Scientist: The target is the uncharacterized 14.6 kDa protein in the sodA1 3' region of Leptolyngbya boryana: MQTLAQMDILVVDDDPDTRDLLRFMLEDEGAIVTVAPNAKEALSLLERELPKLLVSDVAMPEMDGFELIGRVRELPKGETLPAIALTAYAREEDRQAALRSGFNDYLTKPVDPLELIRLVQQYCLAFPPDA

The starting minibinder is: STVRITVRFEGDDPEQLRQAVEWILRIARRFGLDVEVRVEGDTVTIEVRGLSPRQATAIAAYVRIIARELGLEVRVEVETD

In silico complex, binder last:
Amino acid sequence: MQTLAQMDILVVDDDPDTRDLLRFMLEDEGAIVTVAPNAKEALSLLERELPKLLVSDVAMPEMDGFELIGRVRELPKGETLPAIALTAYAREEDRQAALRSGFNDYLTKPVDPLELIRLVQQYCLAFPPDA
Amino acid sequence: STVRITVRFEGDDPEQLRQAVEWILRIARRFGLDVEVRVEGDTVTIEVRGLSPRQATAIAAYVRIIARELGLEVRVEVETD
């Protein structure tokens, strides 16, 4: 079953294994997945066209996910783009930091593939693709 | 043709080895893959069979992520059946 068909999703993570895993899991559900290895490339893509959903690692060199989401929220129509943070930290303080930065939700690492799919479905199905 | 992955985790903390096995079994079950697990002291060997090449790439990536997160040594061998 392809519950994410025609959903454009951007995944940002500097770890190639994470990019490979997340691309496969989401594409297996029918999504159209674009990957970026750093925040700078992600911003270039986002400035051209917003996806349906952004999934971004927080801990990235040079520009981290907190700075990335801050920039995204300043883009035209970026203030409402659903965005999920990937974080190594499960403390309440870390969760609140992600939400204050502008993310809508988060997943702790190592990523549980079933929780990833459920959360992505939640945000994509709440805002279906433009018809 | 299908692919087979053989994963060997090594570590001195049995809880971390158990967690690694649990995570691999969860993803293998999600895709209906054939899995064999052998435990020998500080070493766990997991064989996953019946994978497509794309599944093999994803499973190998996940295995490496798990090993790094749990601080386990890992060796992954991939063979075409």

Colleague: All structures and binding outcomes here are computed predictions, with no experiments behind them.

Scientist: The first step is F31Y, T57K and E69Y. Binder Phe31 touches target Phe24 and Met25, Thr57 touches Asp20, and Glu69 touches Pro110. What happens to binding?

Colleague: Predicted binding stays about level, so the starting design remains the template. Tyr31 adds target Asp28 and Lys57 forms a salt bridge with Asp20. Binder Tyr62 loses its hydrogen bond to the target's Val111 backbone, perhaps offsetting those gains.

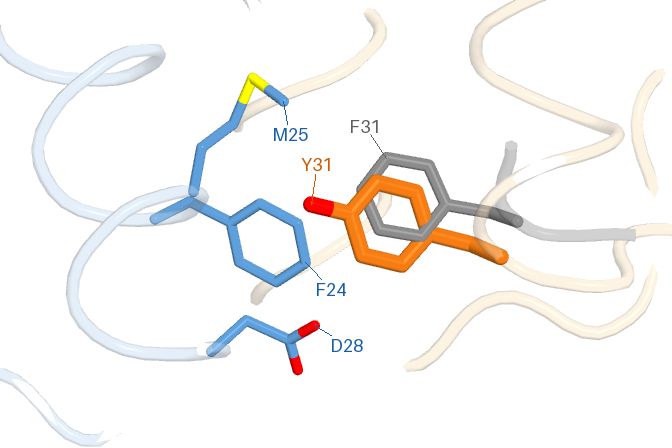
F31Y beside target Phe24, Met25 and Asp28, with the old side chain gray, the new one orange and target residues blue. Throughout, dashed lines are the polar contacts of just the one model drawn; the text follows the consensus of the predictions, so the two can differ.

Scientist: Binder Arg30 pairs with target Glu29 and touches Leu114, Arg54 pairs with Glu27 and touches Phe24, and Ala61 meets Asp17. Is binding better after R30Y, R54V and A61N?

Colleague: No, it's predicted to be worse. Tyr30 hydrogen-bonds to target Glu29 and touches Pro113, Leu114 and Ile117, but Val54 keeps only Phe24, and Asn61 just grazes the target. Losing both salt bridges may contribute.

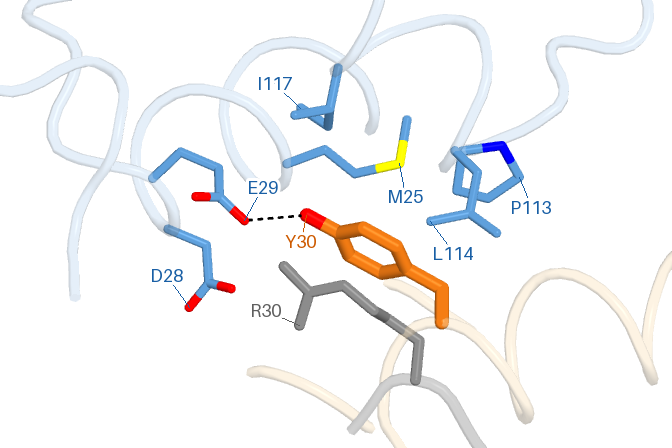
R30Y near target Glu29, Pro113, Leu114 and Ile117.

Scientist: Do F31L and I65L disrupt association? Phe31 rests on target Phe24 and Met25, and Ile65 on Asp17, Thr18 and Leu21.

Colleague: Yes, modelled association is disrupted. Leu31 loses Met25 and Leu65 loses Thr18, suggesting a looser fit even though both remain hydrophobic.

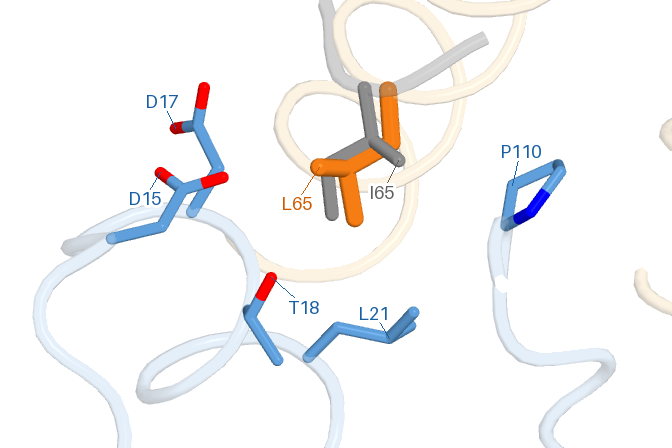
I65L near target Asp17, Thr18 and Leu21.

Scientist: Next come F31L, Q55E and E69Y, where the old residues touch target Phe24 and Met25, Phe24, and Pro110, respectively. What happens to binding?

Colleague: Predicted binding probably decreases. Tyr69 adds target Thr18 and Leu21 and hydrogen-bonds to the Val111 backbone, while binder Tyr62 loses that bond. Leu31 and Glu55 make no lasting contact, so the cost may lie in uncovering target Phe24.

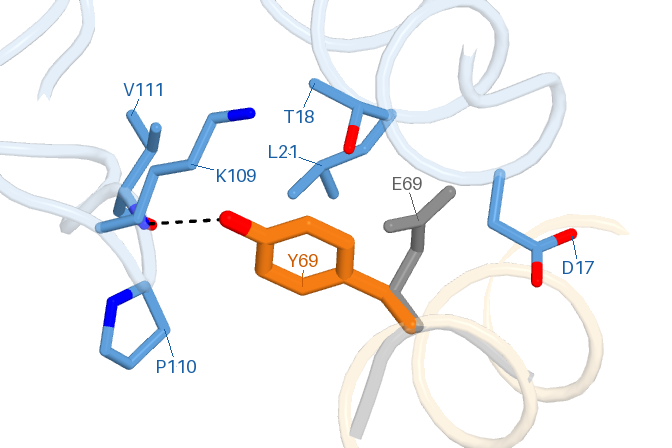
E69Y near target Thr18, Leu21, Pro110 and Val111, with the old binder overlaid on the new pose.

Scientist: Is binding better after F31L, T57K and E69H? Again, Phe31 meets target Phe24 and Met25, Thr57 meets Asp20, and Glu69 meets Pro110.

Colleague: Better, yes, in the prediction, and this becomes the template. Leu31 keeps only Phe24, Lys57 brushes Asp20, and His69 lies against Pro110. These contacts don't explain the gain. A histidine ring may suit proline better than a carboxylate does, but no change is isolated.

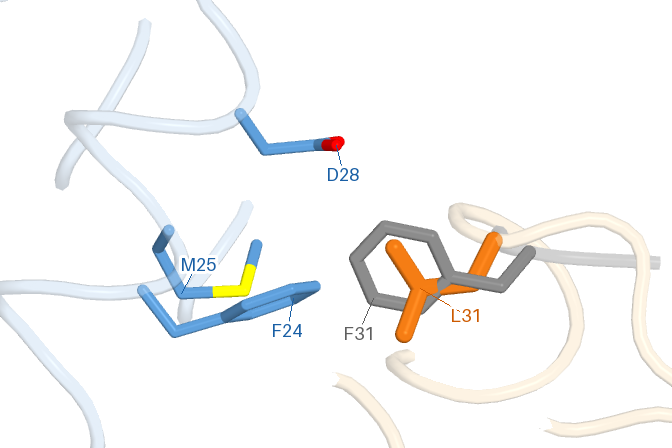
F31L beside target Phe24, Met25 and Asp28.

Scientist: Do Q19Y and H69Y disrupt association? Binder Gln19 has no regular target partner, and His69 touches target Pro110.

Colleague: Yes, computed association weakens slightly. Tyr19 finds no partner either, and Tyr69 keeps Pro110. Binder Trp23 and Ile66 gain contacts, so the reason for the dip is unclear.

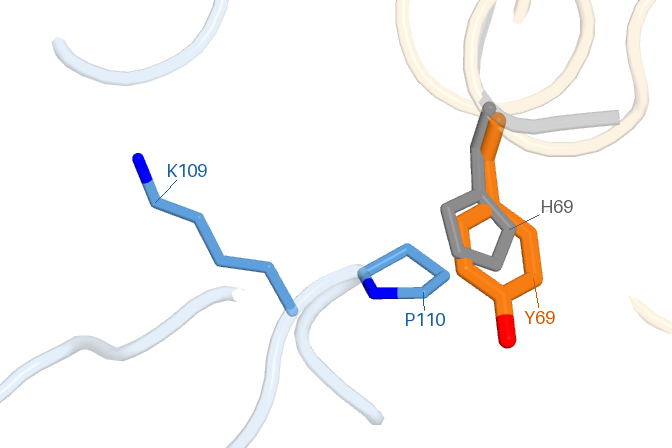
H69Y beside target Lys109 and Pro110.

Scientist: Suppose H69Y, at target Pro110, comes with E22A and T80E, which lie off the interface in the binder's first helix and fourth strand. What happens?

Colleague: Predicted binding stays put, as does the template. Ala22 and Glu80 remain off the interface and Tyr69 still touches only Pro110, so the larger ring seems to offer little.

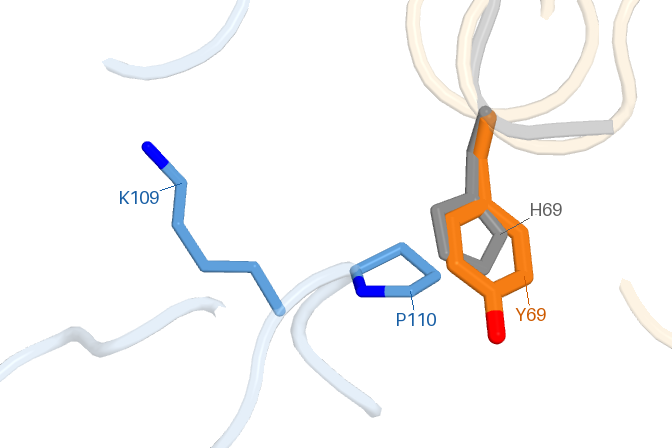
H69Y with target Lys109 and Pro110.

Scientist: Is binding better after R29E and R30Y? Binder Arg29 has no stable contact, while Arg30 pairs with target Glu29 and touches Leu114.

Colleague: Yes, predicted binding is better, and both changes enter the template. Tyr30 hydrogen-bonds to target Glu29 and lies against Met25 and Leu114, plausibly suiting a hydrophobic patch with a polar edge. The binder's new Glu29 makes no stable contact, though it could help indirectly.

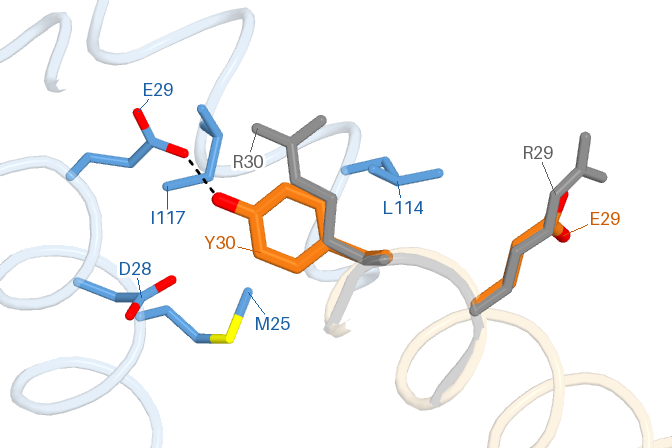
R30Y and R29E near target Met25, Glu29 and Leu114.

Scientist: Do Y30R and H69Y disrupt association? They replace that tyrosine on target Met25, Glu29 and Leu114, and the histidine on Pro110.

Colleague: Yes, slightly, in the prediction. Arg30 regains the salt bridge but loses Met25, and Tyr69 keeps Pro110. Binder Tyr62 also loses its backbone hydrogen bond to the target, and either loss could matter.

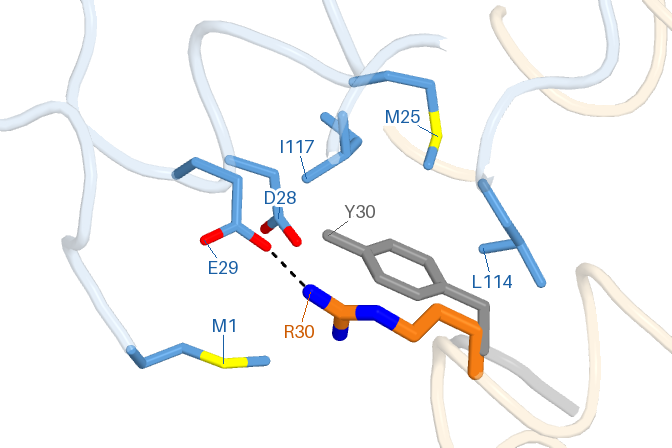
Y30R near target Met25, Glu29 and Leu114.

Scientist: What happens with V7I, V48I and Y62W? Both valines sit in binder strands off the interface. Tyr62 touches target Leu21 and Pro113 and hydrogen-bonds to the Val111 backbone.

Colleague: Modelled binding holds about steady, and the template stands. Neither isoleucine engages the target. Trp62 spreads over target Leu21 and Pro110 through Pro113 without the hydrogen bond, possibly an even trade.

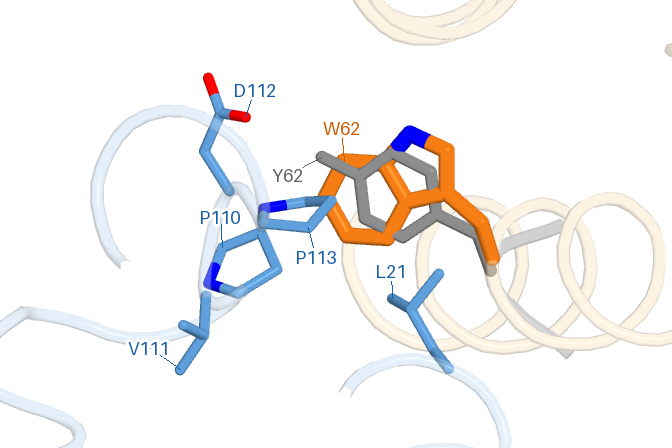
Y62W against target Leu21 and Pro110 through Pro113.

Scientist: Is binding better after E29R and H69Y? Binder Glu29 lacks a target partner, and His69 rests on target Pro110.

Colleague: No, it's predicted to be slightly worse. Arg29 also lacks a partner, while Tyr69 adds target Lys109. The contacts leave the decline unexplained.

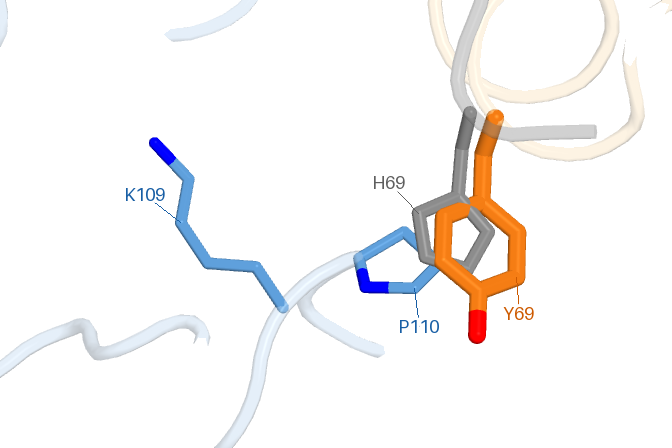
H69Y near target Lys109 and Pro110.

Scientist: Do A60R and H69F disrupt association? Binder Ala60 is off the interface, and His69 is on target Pro110.

Colleague: No, predicted association is essentially unaffected, and the template stays. Arg60 doesn't engage the target, while Phe69 touches target Lys109 and Pro110. This loop seems to accommodate several kinds of ring.

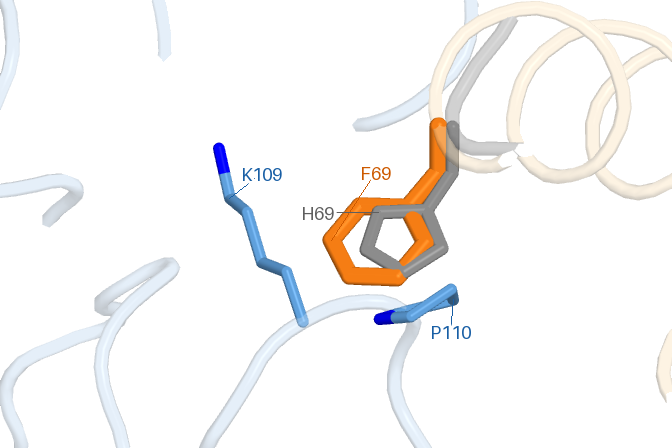
H69F beside target Lys109 and Pro110.

Scientist: What happens with V48I, A60R and Y62W together? Of the old residues, only Tyr62 contacts the target, at Leu21, Pro113 and the Val111 backbone.

Colleague: Predicted binding increases slightly, making this the template. Trp62 again covers target Leu21 and Pro110 through Pro113, and binder Arg26 and Ile27 gain target Leu114. Ile48 and Arg60 stay off the interface. Broader packing may help, but Y62W and V48I give no gain alongside V7I, so the credit belongs to the combination.

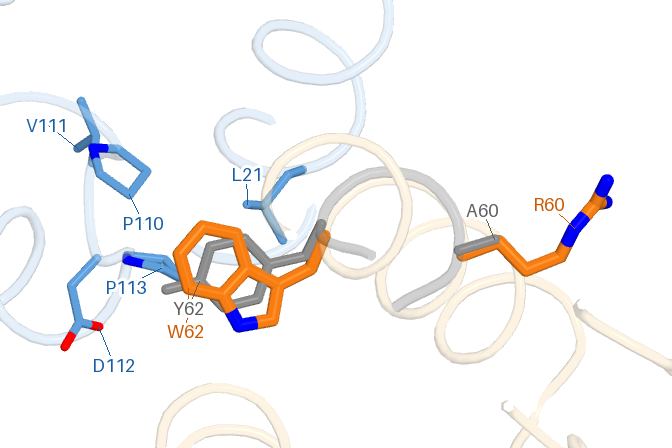
Y62W and A60R, with target Leu21 and Pro110 through Pro113.

Scientist: Binder Arg64 lies against target Asp17 and forms a salt bridge with it. Is binding better after R64N?

Colleague: Not better; it's about unchanged in the prediction, so the template keeps Arg64. Asn64 still touches Asp17 and hydrogen-bonds to it, while binder Lys57 gains a salt bridge to target Asp20, which may compensate.

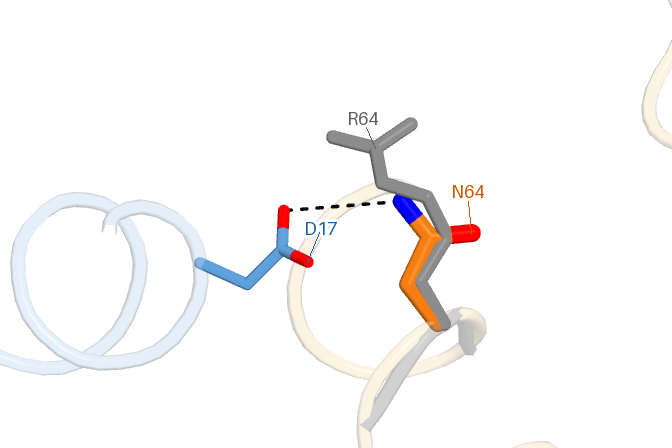
R64N beside target Asp17.

Scientist: Which design is best overall?

Colleague: The one carrying R29E, R30Y, F31L, V48I, T57K, A60R, Y62W and E69H. Its interface is confidently modelled, and its predicted binding is far better than the starting design's: STVRITVRFEGDDPEQLRQAVEWILRIAEYLGLDVEVRVEGDTVTIEIRGLSPRQAKAIRAWVRIIARHLGLEVRVEVETD

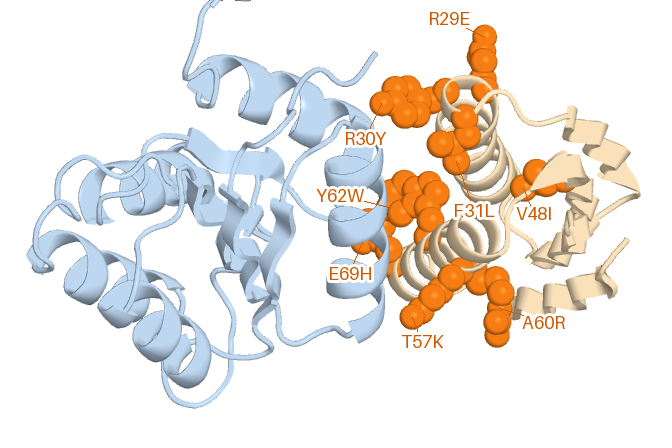
The final complex, with the target pale blue, the binder pale orange and side chains that differ from the start as orange spheres.

Scientist: So what does this target want from a binder?

Colleague: The predictions favor two helices that cover its hydrophobic surface and meet the surrounding acidic residues with arginines. On the binder's first helix, Trp23 covers target Pro110, Ile27 covers Met25, Pro113 and Leu114, and Leu31 meets Phe24. Tyr30 supplies both a ring for packing and a hydroxyl for target Glu29.

On the second helix, Arg54, Gln55 and Ala58 surround target Phe24, and Ile65 sits on Asp17 and Thr18. The favored designs put a large aromatic at 62, against target Leu21 and Pro113, and histidine at 69, against Pro110.

For charge pairing, binder Arg26 meets target Asp112 and Glu115, Arg54 meets Glu27, Arg68 meets Asp15 and Asp17, and Arg64 meets Asp17, though a hydrogen-bonding asparagine does about as well at 64.

Scientist: And what should a design avoid?

Colleague: The predictions lean against combinations that strip contacts from target Phe24 or Glu27, and against I65L paired with F31L. Tyrosine at binder position 69 never features in an improvement. Those changes all come in groups, so individual blame is uncertain. Extra contacts alone are no reason to keep a change, since several steps add them without improving predicted binding.